# Single replacements in a nanobody against a sigma-70 region 4 domain protein

The target was an RNA polymerase sigma-70 region 4 domain-containing protein from an unclassified Synechococcus.

Target sequence: MASLGEPAHACAEDEQLDWLKSVLHQLEGMTGMVLQAHLIEGQSLKDLAQAMNCSRSSLRRHLHEGLSTLREWARRDGLIHVQTR

Starting nanobody, numbered sequentially along the chain: QVQLVESGGGPVEAGGSLRLSCAASGRTSDIRLIAWFRQAPGKEREFLSVLLWDVGLTSIADSVKGRFTMSRDPAKITVYLQMNGLKPEDTAVYYCAASSGGGLEAARRPEAYDDWGQGTQVTVSS

Modelled complex:
């Protein structure tokens, strides 16, 4: 059996995408929605702000908070411990 | 627009290792995805790996999983492809590509990428 310290190992592509989708469901409210649309679907913050009738600065705050959380969780779960940021 | 320059290719014996570098310049604040592809003679361009710039998450193609690893330098706009256990079948021109749009769902397709490097040749002898 591989150890827990096995390099969080480069997960197969599907595993990292599945991990990301899973953890995005754990983020509450608008933060989760912004991350899903931006990182998975590739929508710009400009287009999201227009579609959601809210300011780009509000969405940028949600994005920054969500990315910080994602980096922390990815490090905790061993997905990026050999990656920077 | 982003300029990409690959380096680190060359001849290597089977079983050996190489580390490729891709240095980005220009409008690098726009990068959302950066990826490695390769193209062997007479074949289509093959996806190898992608890094989601804002998170640092990487994804590796099944064909090279366990042998190739993608990473980036936190101090520079530079990404790396560490290639271990090289085989003659890995002989190809290796390309770095960057996209300012799109997300992980489109990342395996060459058409998702706006900017490409000129490529670096890797030749693995038996």
């Amino acid at each position: 059996m591989a150890s827990l310290g096995e390099p969080a190992h480069a997960c197969a592509e599907d595993e990292q995408l599945d991990w990301l989708k899973s953890v995005l469901h754990q983020l509450e409210g608008m933060t989760g929605m912004v991350l899903q649309a931006h990182l998975i679907e590739g929508q710009s913050l400009k287009d999201l702000a227009q579609a959601m009738n809210c300011s780009r600065s509000s969405l940028r705050r949600h994005l920054h908070e969500g990315l910080s959380t994602l980096r922390e969780w990815a490090r905790r779960d061993g997905l990026i411990h050999v990656q920077t940021r | 627009q982003v300029q990409l320059v690959e380096s680190g290719g060359g001849p290597v014996e089977a079983g050996g290792s190489l580390r490729l570098s891709c240095a980005a310049s220009g409008r690098t604040s726009d990068i959302r995805l950066i990826a490695w592809f390769r193209q062997a003679p007479g074949k289509e361009r093959e996806f190898l790996s992608v890094l989601l710039w804002d998170v640092g998450l990487t994804s590796i193609a099944d064909s090279v999983k366990g042998r190739f690893t993608m990473s980036r330098d936190p101090a520079k706009i530079t990404v790396y492809l560490q290639m271990n256990g090289l085989k003659p079948e890995d002989t190809a021109v290796y390309y770095c590509a960057a996209s300012s749009g799109g997300g992980l769902e489109a990342a395996r397709r060459p058409e998702a990428y706006d900017d490409w490097g000129q490529g670096t040749q890797v030749t693995v002898s038996s």

All structures here were computed, and every binding outcome is a prediction drawn from them, not a measurement.

## Mutant 1: R108→S

Binder R108, in CDR3, had no lasting contact with the target. With R108→S, predicted binding held level with the parent, the best design so far and at this point the starting one. Serine made no lasting contact either, so the long, positive side chain probably contributed little. The replacement was not kept.

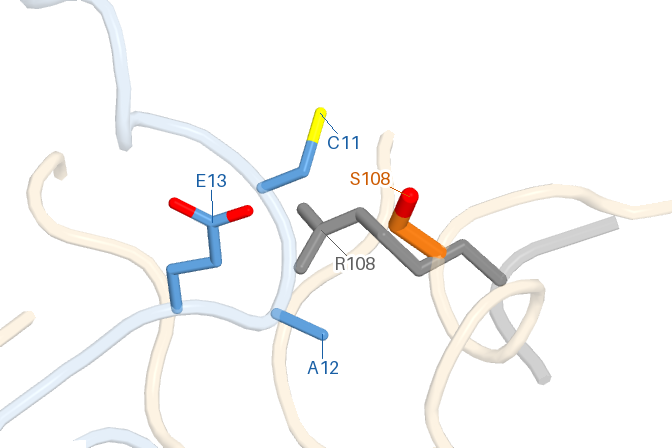
R108→S near target C11, A12 and E13, with the old side chain gray, the new one orange and target residues blue, as in every close-up. Here and below, any dashes link polar atoms that lie close in one sampled model; the description keeps to bonds found in a majority of the models.

## Mutant 2: L51→P

Binder L51, in CDR2, also lacked a steady partner on the target. Taken alone, L51→P was predicted to bind about as tightly as the parent, which stayed in place.

Proline made no steady contact itself, but others rearranged. Binder L52 let go of target L39 and binder L57 of target L20, while binder L104 settled against target L39. The gain may have offset the losses.

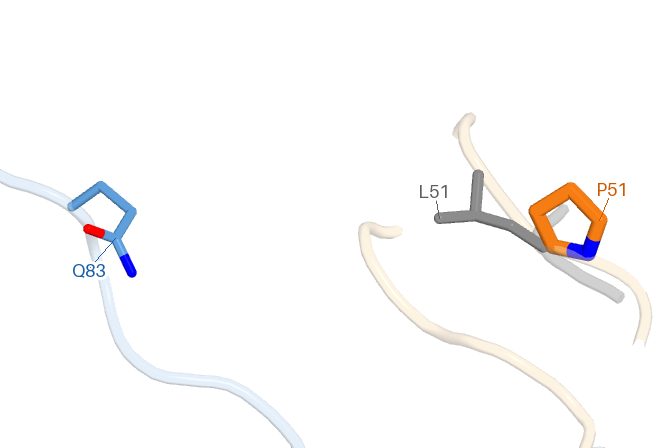
L51→P, shown with target Q83.

## Mutant 3: L104→I

In CDR3, binder L104 rested against target L17 and formed a backbone-to-backbone hydrogen bond with target L39. In silico, L104→I left affinity about the same.

Isoleucine preserved these contacts and also reached target I40. One branched hydrophobic side chain apparently served as well as another, and the parent kept its leucine.

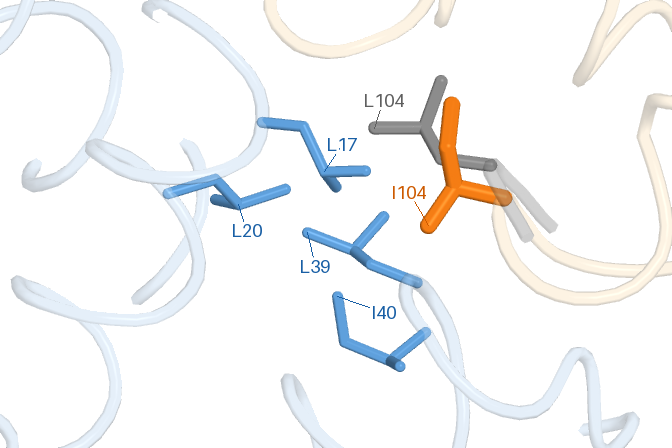
L104→I among target L17, L20, L39 and I40.

## Mutant 4: R108→E

This replacement reversed the charge of binder R108, which had no steady hold on the target. The computed verdict was neutral for binding. Glutamate found no partner either, suggesting that charge mattered little here in this parent. Arginine remained.

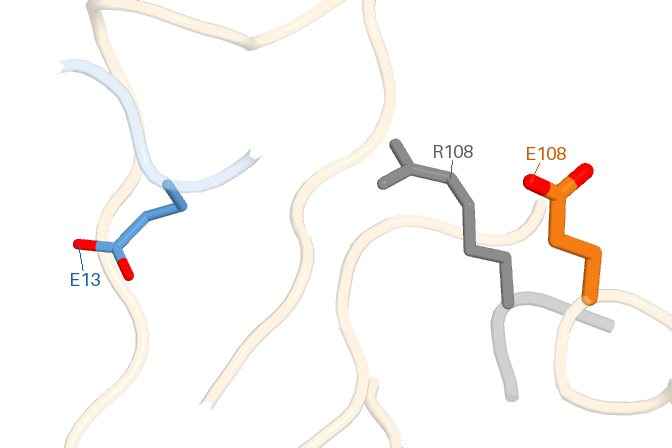
R108→E beside target E13.

## Mutant 5: L52→F

Binder L52, in CDR2, lay against target L39, one leucine meeting another. Against the target, the L52→F mutant was predicted to perform worse than the parent and was dropped.

It could not be placed reliably on the target, so there were no new contacts to read. Phenylalanine is also hydrophobic, but its broad, rigid ring may not have fitted the space.

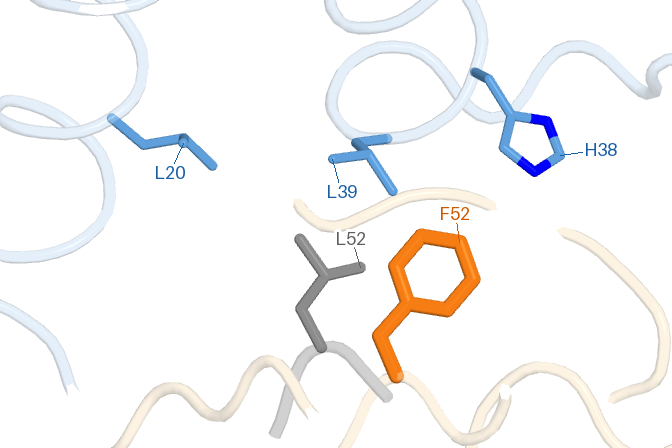
L52→F with target L20, H38 and L39.

## Mutant 6: L57→F

Binder L57, also in CDR2, nestled among the hydrophobic target residues W19, L20, L79 and I80. The predicted effect of L57→F was unfavorable for binding, and leucine stayed.

Again, no dependable binding arrangement emerged. An aromatic ring might seem a natural match for these neighbors, but it plausibly needed more room than they allowed.

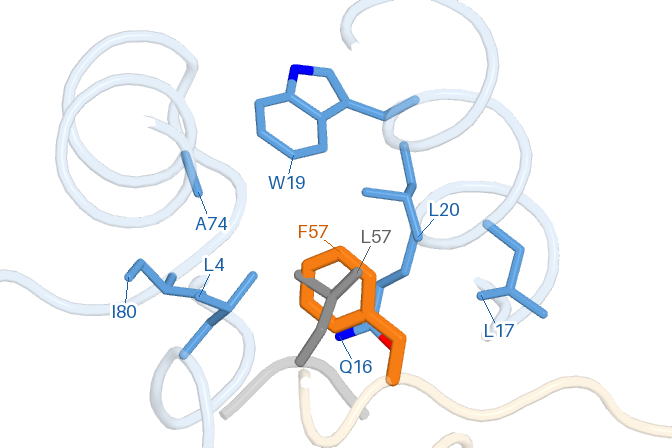
L57→F amid target L4, Q16, L17, W19, L20, A74 and I80.

## Mutant 7: E105→R

Binder E105, in CDR3, formed a salt bridge with target K21 and leaned on target I40. Predicted binding improved with E105→R, and this mutant became the parent.

Arginine traded the bridge to K21 for one to target E41. It also lay along target I40 and E41, and its backbone hydrogen bonded to that of I40. With both charges available nearby on the target, the advantage probably came from a long side chain that could combine charge pairing with packing.

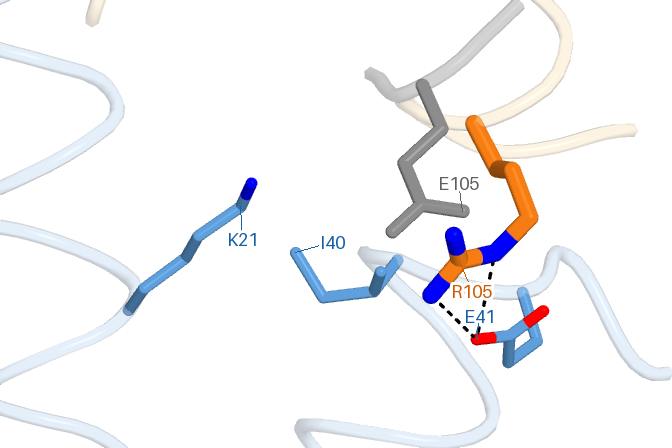
E105→R with target K21, I40 and E41.

## Mutant 8: L57→E

In the new parent, binder L57 touched target Q16, W19, L20 and L79. Taken alone, L57→E was predicted to bind far less tightly, and it was discarded.

The modeling gave no trustworthy placement. Burying a carboxylate means stripping away its water, and these mostly hydrophobic neighbors offered no positive charge in return, a likely source of the penalty.

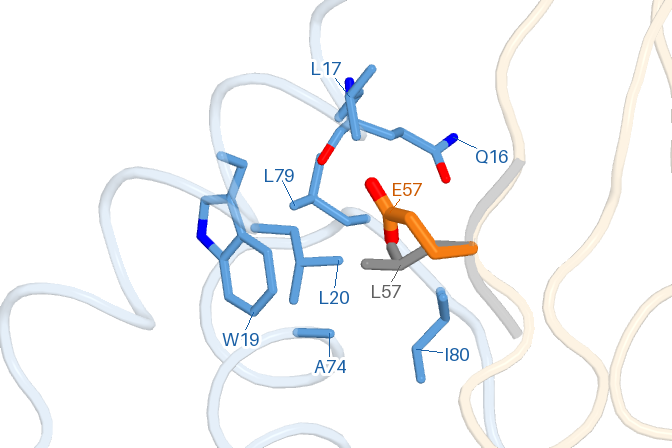
L57→E laid onto the parent's pose, with target Q16, L17, W19, L20, A74, L79 and I80.

## Mutant 9: L52→P

Binder L52 now only grazed target L20 and L39. In silico, L52→P lowered affinity, so the parent was unchanged.

Proline had no steady contact, and the binder's V55 and L57 lost touch with target L70 and L20, respectively. Binder R108 gained contact with target E13, but binder R105 came close to the like-charged target K21. Proline restricts the backbone, so it may have disturbed how CDR2 presented its other side chains.

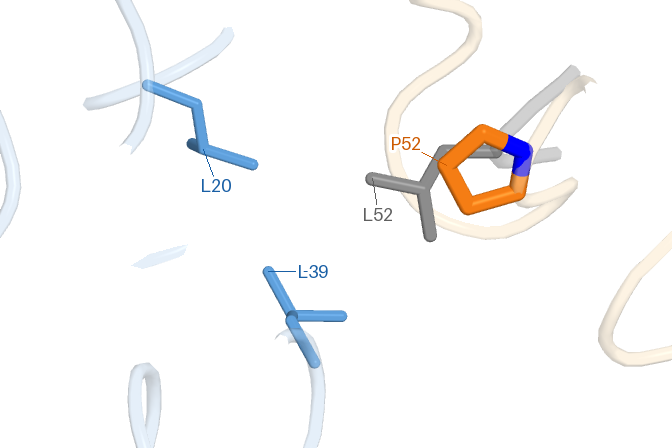
L52→P next to target L20 and L39.

## Mutant 10: L52→F

Phenylalanine was tried again at binder L52, this time in the R105 parent, where the leucine brushed target L20 and L39. The computed verdict was strongly destabilizing for binding, and the mutant was set aside.

As before, its position on the target was uncertain. Together with the proline result, this suggested that even a lightly touching residue can have strict requirements of size and shape.

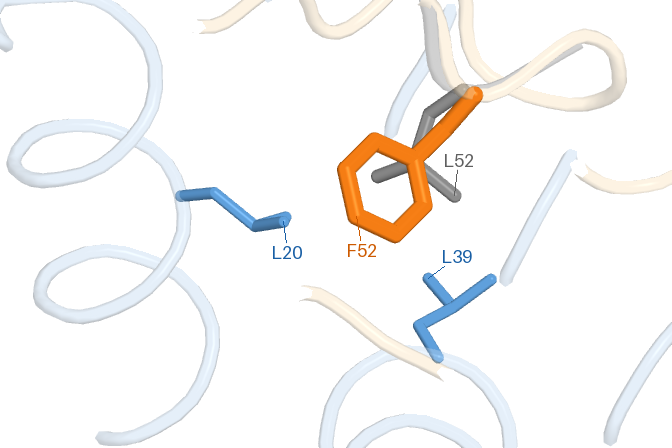
L52→F laid onto the parent's pose, with target L20 and L39.

## Mutant 11: G56→D

Binder G56, in CDR2, made only glancing contact with target I80. The G56→D mutant was predicted to perform worse than the parent, so glycine stayed.

Aspartate pressed against target I80, but a charged group is a poor partner for a hydrocarbon side chain. The loop may also have depended on backbone angles that glycine adopts more easily.

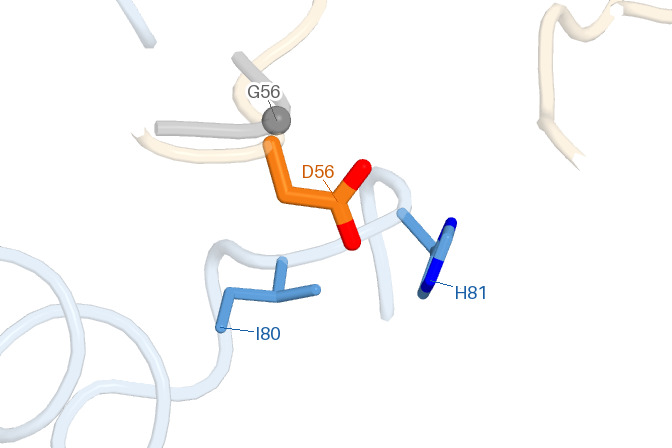
G56→D beside target I80 and H81.

## Mutant 12: T58→K

Binder T58, in CDR2, hydrogen bonded through its backbone to target Q16. The predicted effect of T58→K was unfavorable, and it was not carried forward.

The binder shifted on the target. Lysine lay against target H81 and Q83 and paired its backbone with that of H81. Binder G56 gained a backbone bond to target Q83, and binder I60 one to target Q16. However, binder D54 lost target L67 and R71, and binder V55 moved from target L70 to L67. The new contacts apparently did not repay the weakened grip on that helix.

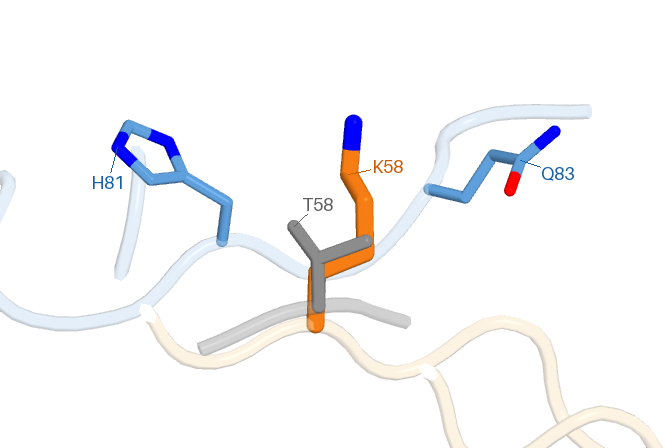
T58→K with target H81 and Q83, the parent laid onto the mutant's pose.

## Mutant 13: R105→G

Binder R105 lay along target I40 and E41, with a salt bridge to E41 and a backbone bond to I40. Predicted binding worsened with R105→G, and arginine was retained.

Glycine preserved only the backbone bond. This supported the idea that arginine's side chain itself contributed, though it did not separate the role of charge from that of packing.

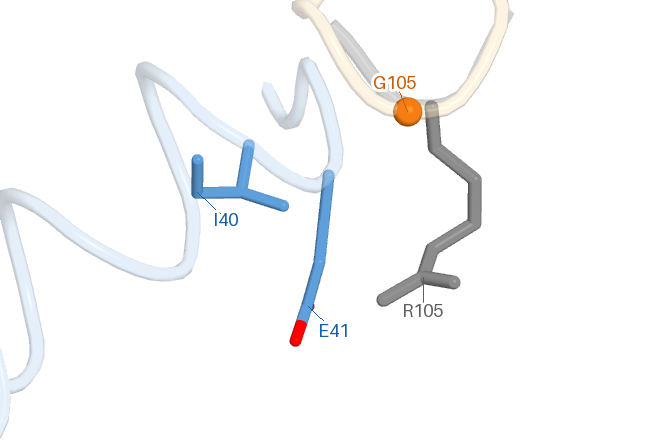
R105→G with target I40 and E41.

## Mutant 14: D54→E

Binder D54, in CDR2, sat against target L67 and hydrogen bonded through its backbone to target R71. Taken alone, D54→E was predicted to bind more tightly than the parent, and it became the new parent, with R105 retained.

Glutamate kept those contacts while also touching and hydrogen bonding to target H38. The charge was unchanged, so the likely benefit was reach: an extra methylene brought the carboxylate to a new partner.

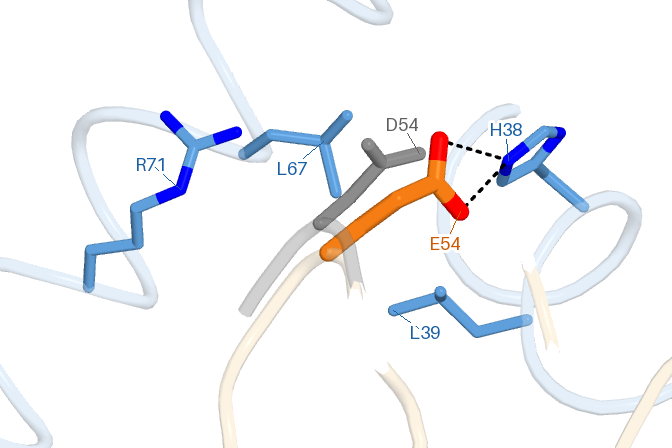
D54→E among target H38, L39, L67 and R71.

## Mutant 15: L57→S

Binder L57 was still in contact with target Q16, W19, L20 and L79. In silico, L57→S raised affinity, and it joined E54 and R105 in the parent.

Serine hydrogen bonded to target Q16 and touched Q16 and L79, and the binder changed its seating. Binder V50 gained a backbone bond to target Q16, binder E54 reached target L39, and binder T58 switched its backbone bond from target Q16 to L79. Meanwhile, binder V55 lost target L39, and binder L104 lost its packing against target I40.

A small, uncharged polar residue may have allowed a fit that bulky phenylalanine and charged glutamate could not, although those were tried in earlier parents.

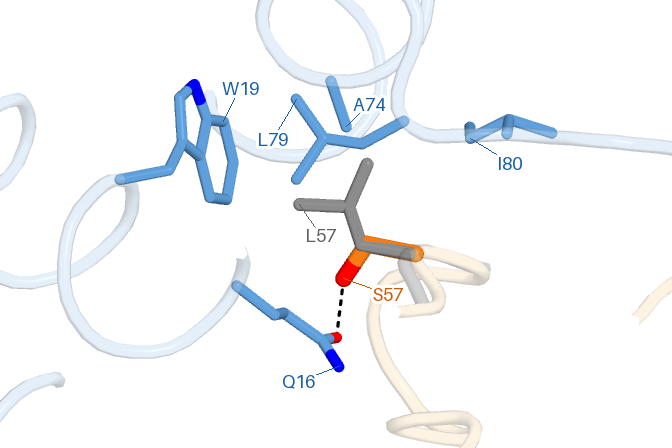
L57→S with target Q16, W19, A74, L79 and I80, the previous parent laid onto the mutant's pose.

## Mutant 16: L104→M

Binder L104 now rested on target Q16 and L17, with backbone bonds to target L39 and I40. For L104→M, the computed verdict was strongly destabilizing, and leucine stayed.

No reliable complex was obtained, so contacts could not explain the size of the drop. Since isoleucine had been tolerated earlier, this spot may prefer a compact, branched side chain to a longer, more flexible one.

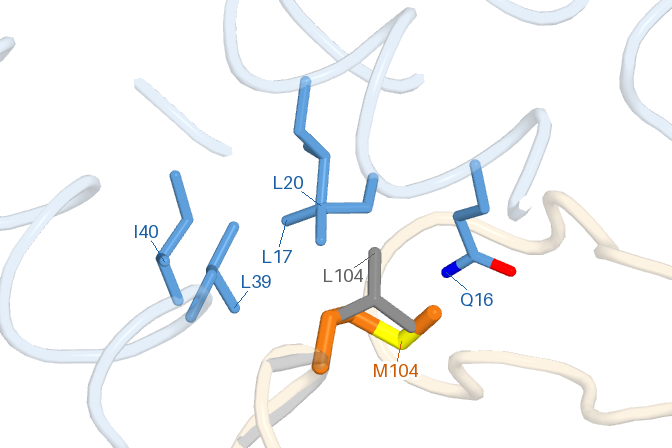
L104→M with target Q16, L17, L20, L39 and I40.

## Mutant 17: R32→K

Binder R32, in CDR1, lay against target H38 and hydrogen bonded to the backbone of target H38 and G42. The R32→K mutant was predicted to perform on par with the parent and was not adopted.

Lysine lost those bonds and only skimmed H38. The contacts did not explain why this cost so little; perhaps water bonded to these backbone groups about as well as arginine did.

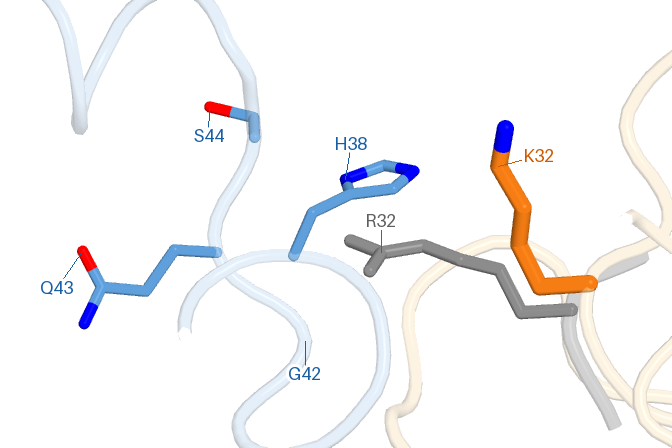
R32→K near target H38, G42, Q43 and S44.

## Mutant 18: S57→P

Binder S57 hydrogen bonded to target Q16 and touched Q16 and L79. The predicted effect of S57→P was strongly unfavorable, so serine remained.

Proline touched target Q16 and L20 but made no hydrogen bond. Binder S59 also lost its bond to target Q16, binder T58 lost a bond to the backbone of target L79, and binder E54 left target L39. Small size alone was apparently not enough: the position probably needed serine's hydroxyl, an unconstrained backbone, or both.

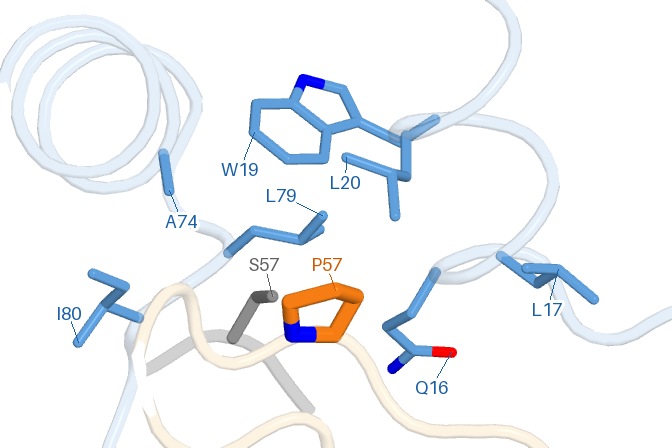
S57→P amid target Q16, L17, W19, L20, A74, L79 and I80.

## The final design

The best design was mutant 15, carrying D54→E, L57→S and E105→R. It was predicted to bind far better than the starting nanobody, and its interface was modeled with confidence.

Final sequence: QVQLVESGGGPVEAGGSLRLSCAASGRTSDIRLIAWFRQAPGKEREFLSVLLWEVGSTSIADSVKGRFTMSRDPAKITVYLQMNGLKPEDTAVYYCAASSGGGLRAARRPEAYDDWGQGTQVTVSS

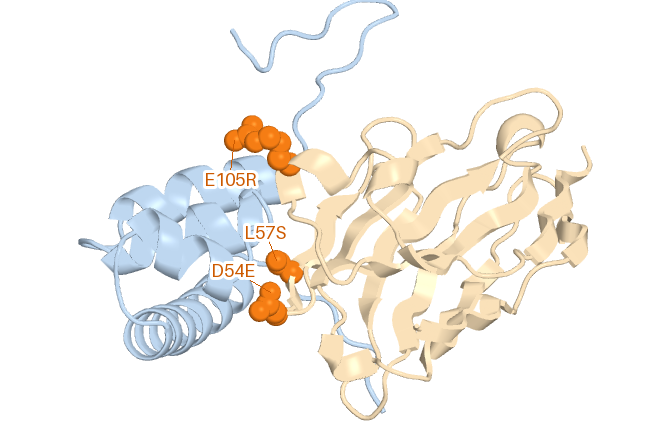
The whole final complex, with the target pale blue, the binder pale orange and the side chains that differ from the start as orange spheres.

## What this target wants from a binder

The predictions favored an interface carried by CDR2 and CDR3. In the binder's CDR2, they favored leucine at 52 against target L39, glutamate at 54 reaching target H38, and glycine at 56. Position 57 did best with small, polar serine bonding to target Q16, while threonine at 58 bonded to the backbone of target L79. Binder V55 supplied hydrophobic contact with target L70, though it was never varied.

In the binder's CDR3, they favored a branched hydrophobic residue at 104 against target L17. At 105, they favored arginine, which paired with target E41 despite sitting near the positive target K21. Both positions also bonded to the target's backbone at L39 or I40.

Binder positions 32, 51 and 108 tolerated the replacements tried. The final model also placed the binder's framework against target E15 and H81 to Q83, but those binder residues went untested.

The predictions argued against aromatic bulk or proline at binder positions 52 and 57, negative charge at 56 or 57, lysine at 58, methionine at 104 and glycine at 105. Overall, they favored side chains sized to their space and able to reach a specific polar partner without crowding CDR2.